# Designing a minibinder for SsrA-binding protein

The target is SsrA-binding protein from Marinobacter nauticus.

Target sequence: MSKKKANAPTSNTIALNKKAKHEYHIEERFEAGLALLGWEVKSLRAGKAQLVDAYVLLKDGEAWLLGSHITPLNTASTHVIADPTRTRKLLLHAKEIAKIVGQVNQAGYTCIPLALYWKKNKVKCEIALVKGKKLFDKRATEKERDWNRQKQRIMREANT

Starting binder sequence: GEEDLSEEEQAEIRAEAMRLLQKIVNSVEDPETLRFLEAVGRYLMAENPEEAERRGLGGIPEAAAAFLKLAKELGQRDMLEEMEEFYERVKAQQ

All structures and binding effects described here are computed, and none has been measured.

## The faces of helices 1 and 2

Problem: The starting binder is the current lead. What follows from replacing its residues with E8M and Q22D in helix 1 and L34F in helix 2?

Solution: The variant is predicted to be strongly deleterious and has no reliable placement. In the lead, E8 touches target K134, L34 rests against target K59, and Q22 hydrogen-bonds to the backbone of target L58. Aspartate is shorter and cannot donate that kind of bond, though any of the replacements could be responsible.

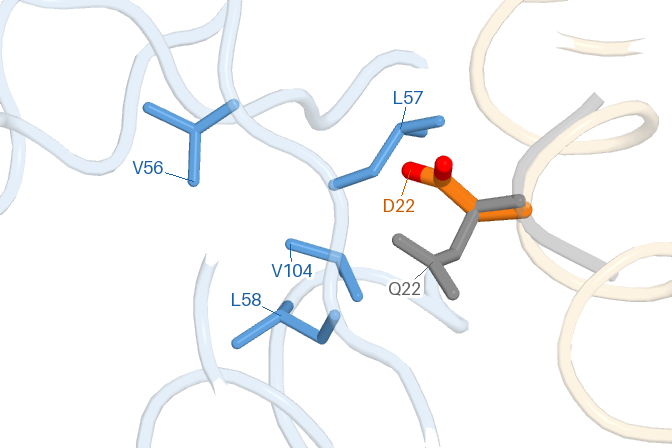
Q22D on the earlier design's pose, with the old side chain gray, the new one orange, and target V56, L57, L58 and V104 blue. Here and below, any dashes link polar atoms that lie close in one sampled model; the text goes by what most predictions agree on, which may be fewer bonds.

Problem: How do E16M and L21M in helix 1 fare with E47V in a loop?

Solution: Together they are predicted to be harmful. The binder moves, and M21 keeps its predecessor's contact with target L57. M16 cannot make glutamate's hydrogen bond to the target G108 backbone, and binder R42 leaves target Y55. These losses may outweigh removing E47's negative charge from beside target E23.

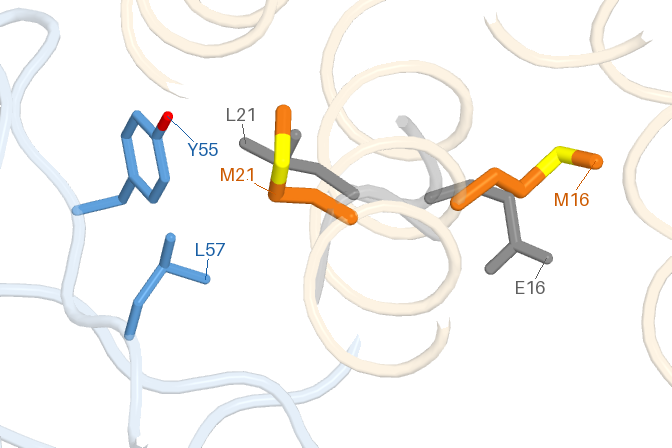
L21M and E16M near target Y55 and L57, with the old binder overlaid on the new pose.

Problem: What about E7D, E8M and M18K in helix 1, plus L37I in helix 2?

Solution: A strongly deleterious effect is predicted, with no dependable pose. The lead's E7 and E8 lie by target K134, L37 grazes target Y55, and M18 lies against target Y55 and T110. Lysine would put a charge on that uncharged patch, a plausible but unisolated cause.

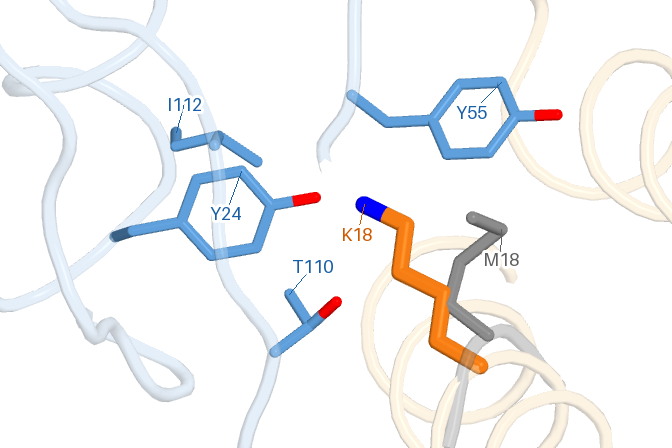
M18K on the earlier pose, with target Y24, Y55, T110 and I112.

Problem: Does the interface accept R14Q and R19L in helix 1 with M45Y in helix 2?

Solution: This set is predicted to be very harmful, leaving the binder's position uncertain. In the lead, R14 brushes target Y24, R19 lies along target N105 to A107, and M45 meets target D53 and Y55. A rigid ring might fit there less easily than flexible methionine.

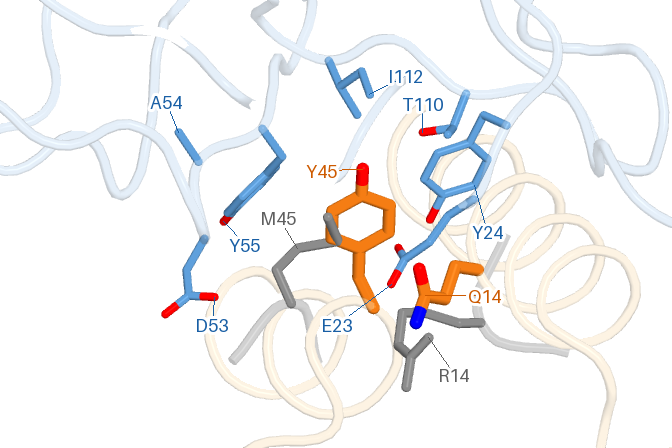
M45Y and R14Q on the earlier pose, with target E23, Y24, D53, Y55 and I112.

Problem: What happens with E8I and R19K in helix 1, V28K in the following loop and M45W in helix 2?

Solution: The prediction is strongly deleterious, again without a trustworthy pose. Binder V28 normally makes a backbone hydrogen bond with target K59, so lysine could bring like charges together. Tryptophan also adds bulk beside target Y55, but the individual effects cannot be separated.

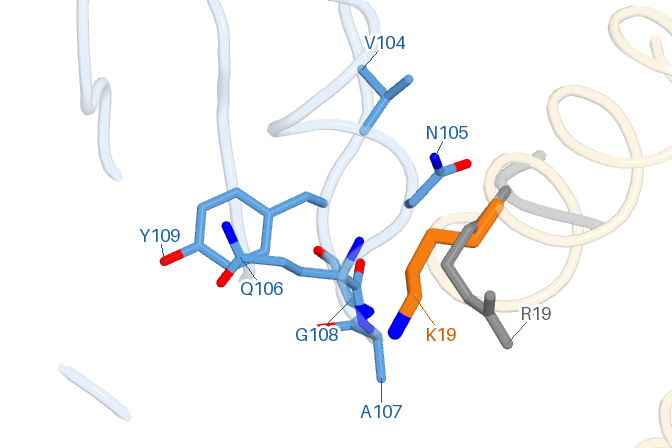
R19K on the earlier pose, beside target V104 to Y109.

## Along helix 1

Problem: What does E7M do alone, early in helix 1?

Solution: It is predicted to be beneficial, and this variant becomes the current lead. E7 only grazed target K134. The binder now settles differently, with M7 lightly touching target E23. Removing a negative charge may ease that approach, though such faint contacts explain little.

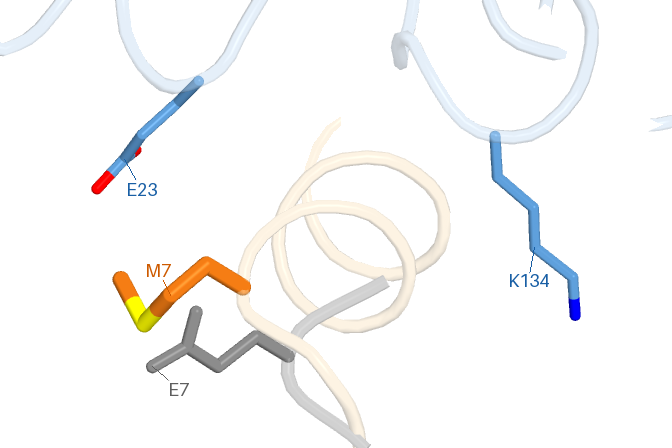
E7M with target E23 and K134.

Problem: How does the new lead respond to A11R, E12H and R19N, all in helix 1?

Solution: The combination is predicted to be very harmful. H12 gains a hydrogen bond to the target K134 backbone, and N19 bonds to the backbone around target Q106. However, the binder moves, R11 lacks alanine's contact with target Y24, and binder E16 and L21 lose target G108 and L57. New hydrogen bonds evidently need not improve the overall fit.

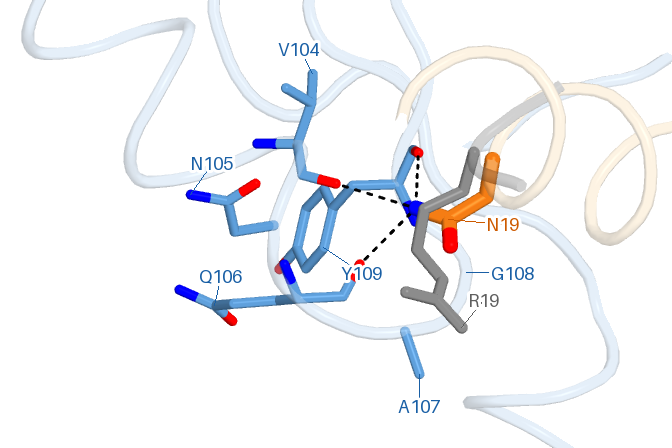
R19N beside target V104 to Y109.

Problem: What comes of A15L and R19V in helix 1, with E47A in a loop?

Solution: These are predicted to be helpful, and all carry forward into the current lead. Where A15 only skimmed the surface, L15 nestles against target Y24, T110, V130 and K131. V19 meets target G108 instead of Q106 and A107, and the repositioned binder's R14 hydrogen-bonds to target Y24. Better nonpolar packing may outweigh losing E47's salt bridge to target K19 and E16's bond to target G108.

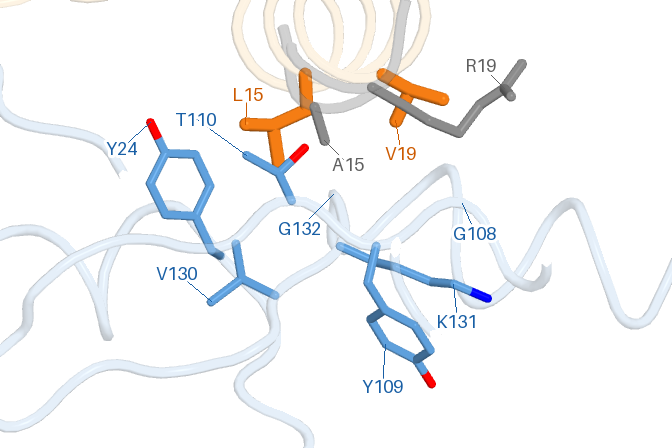
R19V and A15L with target Y24, G108, T110, V130 and K131.

## The helix ends and adjoining loops

Problem: What is the effect of N26D in helix 1, V28E in the loop and M45A in helix 2?

Solution: It is predicted to be strongly deleterious, and no reliable complex emerges. In the lead, N26 hydrogen-bonds to target N105, and V28's backbone bonds to target K59. Aspartate lacks asparagine's donor group, while alanine removes most of the side chain meeting target D53 and Y55. Either loss could matter.

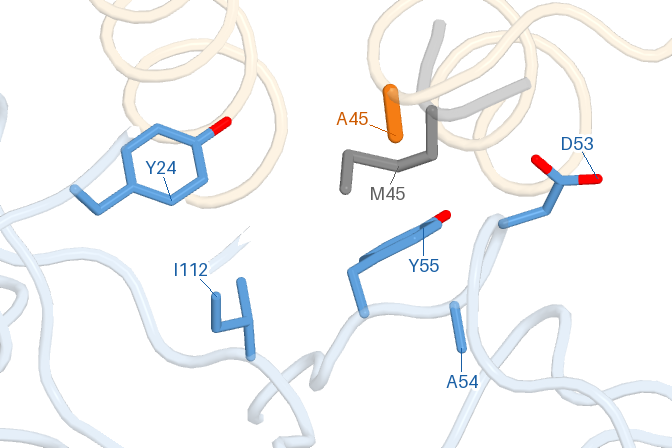
M45A with target Y24, D53, A54, Y55 and I112.

Problem: How do E12Q in helix 1, L34R in helix 2, A46G in a loop and E51S in helix 3 perform?

Solution: They are predicted to be very harmful, with the placement unresolved. The lead's E12 touches target K134 and bonds to the target L135 backbone. E12Q removes a charge complementary to that lysine, and L34R adds a positive charge by target K59. Both could offset any relief from removing E51's charge near target D53.

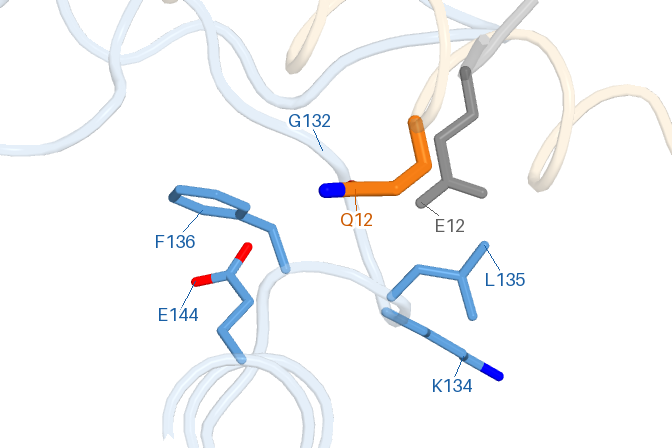
E12Q with target G132, K134, L135 and F136.

Problem: What does the loop replacement A46G do by itself?

Solution: A strongly deleterious result is predicted. Alanine and glycine both just brush target D53, but the binder moves and its E12 loses packing against target L135. Glycine may loosen the loop in this sequence, although the local contacts do not account for so large an effect.

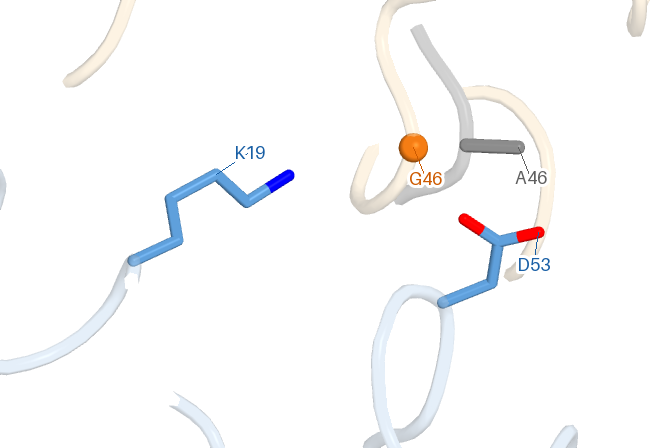
A46G near target K19 and D53, with the old binder overlaid on the new pose.

Problem: What results from E9D and L21N in helix 1 with V28S in the loop?

Solution: This variant is predicted to be very harmful. Shorter D9 loses the salt bridge to target K134, while S28 keeps the backbone bond to target K59. N21 hydrogen-bonds to target Y55, which leucine only grazed, but binder E38 and R42 lose their hold on that tyrosine as the binder moves. The exchange may be a poor one.

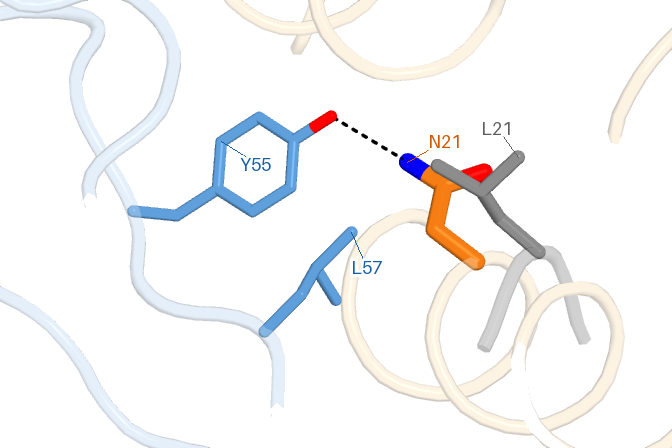
L21N with target Y55 and L57.

Problem: How do N26M in helix 1, E29D in the loop and I60P in helix 4 fare?

Solution: The predicted effect is strongly deleterious. In an altered pose, M26 trades the hydrogen bond to target N105 for packing against target L58 and V104. D29 keeps glutamate's salt bridge to target K59 and stays near target D60. P60 is away from the target, but proline could disturb its helix.

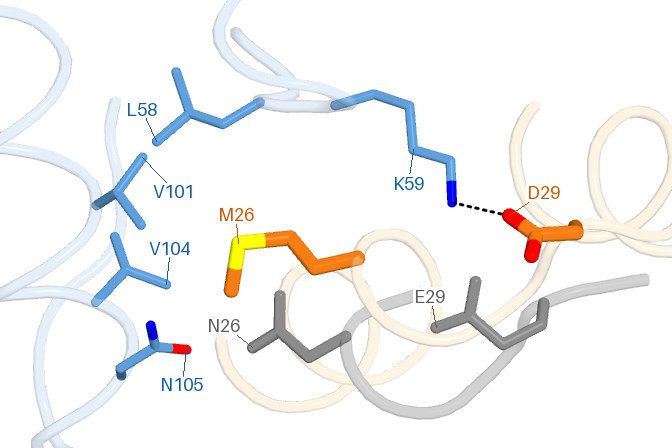
N26M and E29D with target L58, K59, V104 and N105, the old binder overlaid on the new pose.

Problem: What happens when the loop replacements E2F and A46G join S27A in helix 1 and P61L in helix 4?

Solution: The set is predicted to be beneficial, and the whole variant becomes the current lead. G46 still brushes target D53, and the other replaced residues make no lasting target contact. Binder R42 gains packing with target T85 and A47 with target D53, while E12 and V25 lose packing with target L135 and L57. Since A46G alone is predicted to be harmful, its companions seem to compensate, perhaps because alanine and leucine suit helices better than serine and proline.

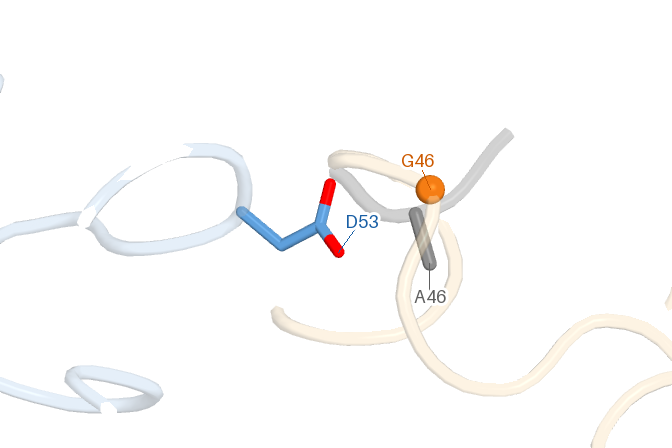
A46G beside target D53.

Problem: What does reversing a loop charge with E29R achieve?

Solution: It is predicted to be neutral and is not kept. E29 sits near the like charge of target D60, whereas R29 finds no stable partner. Binder I13 and V25 gain contacts with target F136 and L57, without a net benefit. The apparent repulsion probably costs little.

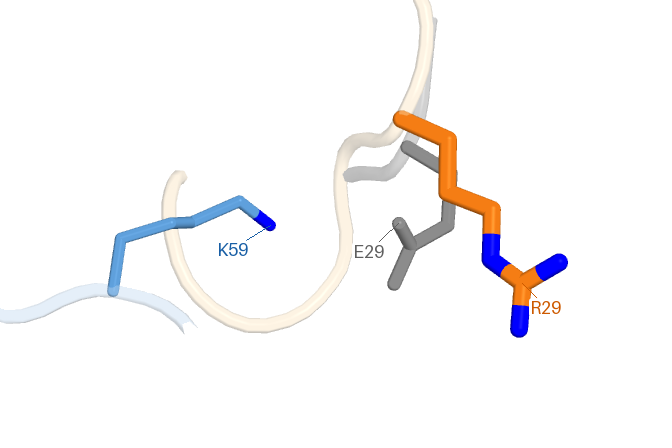
E29R near target K59.

## The helix 1 face around positions 15 to 19

Problem: What follows from restoring starting residues with M7E, L15A and A27S in helix 1, while adding G58P in a loop?

Solution: This is predicted to be very harmful. A15 retains target Y24 but cannot reach target T110, V130 or K131. E7 loses methionine's light touch on target E23, and binder R42 loses packing with target Y55 and T85. The result fits a need for leucine's bulk, though proline may also strain the loop.

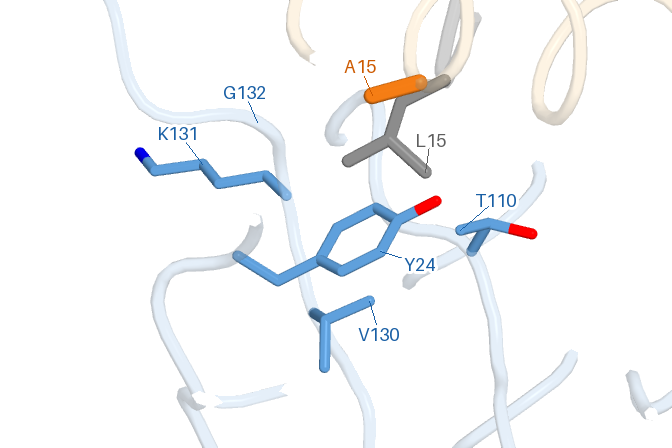
L15A with target Y24, T110, V130, K131 and G132.

Problem: Does V19Q in helix 1 help or hinder?

Solution: It is predicted to be deleterious. Valine rests against target G108, whereas glutamine hydrogen-bonds to that residue's backbone and to target T110. Meanwhile, binder R42 and A47 lose packing with target T85 and D53. The new bonds may not repay the cost of shielding a polar group from water.

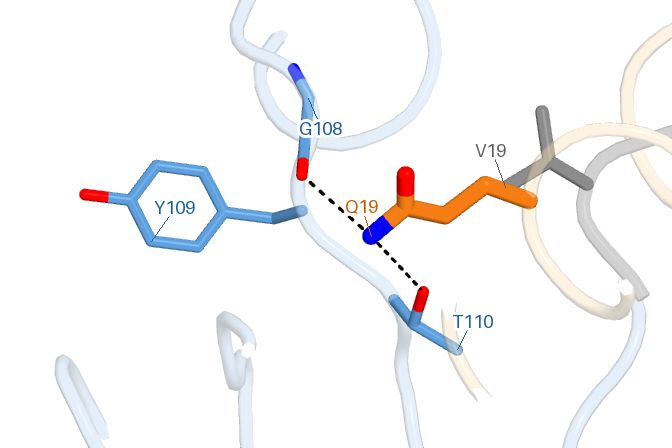
V19Q with target G108, Y109 and T110.

Problem: What about a charge reversal in helix 1, E16R?

Solution: A very harmful effect is predicted. Neither side chain holds a target contact, yet the binder moves and its E12 loses packing against target K134. Added positive charge may suit this lysine-rich region poorly, but no direct contact explains the result.

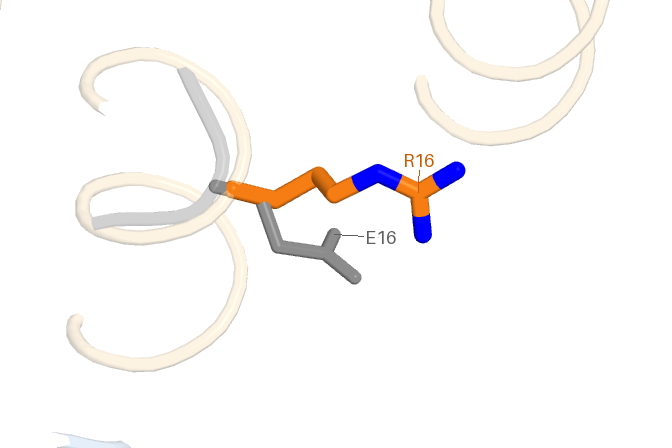
E16R with the old binder overlaid on the new pose and no target residue close enough to draw.

## The whole interface

The best design carries E2F, E7M, A15L, R19V, S27A, A46G, E47A and P61L. It is predicted to be a large improvement on the start, with a confidently modelled interface.

Final binder sequence: GFEDLSMEEQAEIRLEAMVLLQKIVNAVEDPETLRFLEAVGRYLMGANPEEAERRGLGGILEAAAAFLKLAKELGQRDMLEEMEEFYERVKAQQ

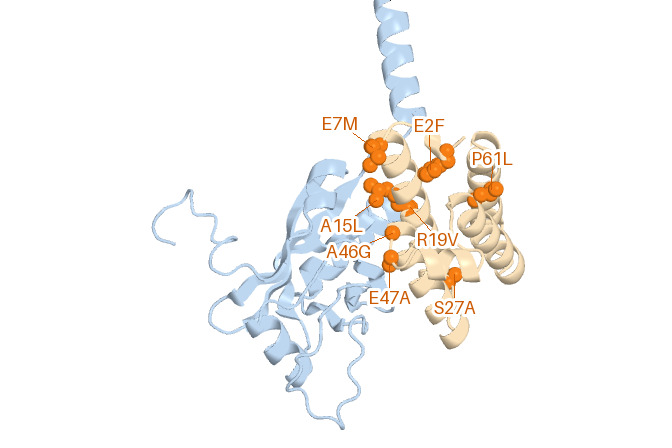
The final complex, with the target pale blue, the binder pale orange and side chains that differ from the start as orange spheres.

The predictions favor a nonpolar face on helix 1: leucine at 15 against target Y24, T110, V130 and K131, methionine at 18 against target Y55, and compact valine at 19 against target G108. They also prefer methionine to glutamate at 7. Around this face, the model uses polar side chains, with binder E12 at target K134, R14 at target E23 and Y24, Q22 at the target L58 backbone and N26 at target N105.

The backbones of binder V25 and V28 hold target K59, with L34 alongside. On helix 2, E38, R42 and flexible M45 gather around target Y55. Many of these positions change only in groups, or not at all, so their individual needs remain inferences.

The predictions argue against glutamine at 19, arginine at 16, and glycine at 46 without its accompanying replacements. Less directly, they discourage shrinking L15, putting alanine or a ring at 45, and gaining hydrogen bonds at the expense of existing packing.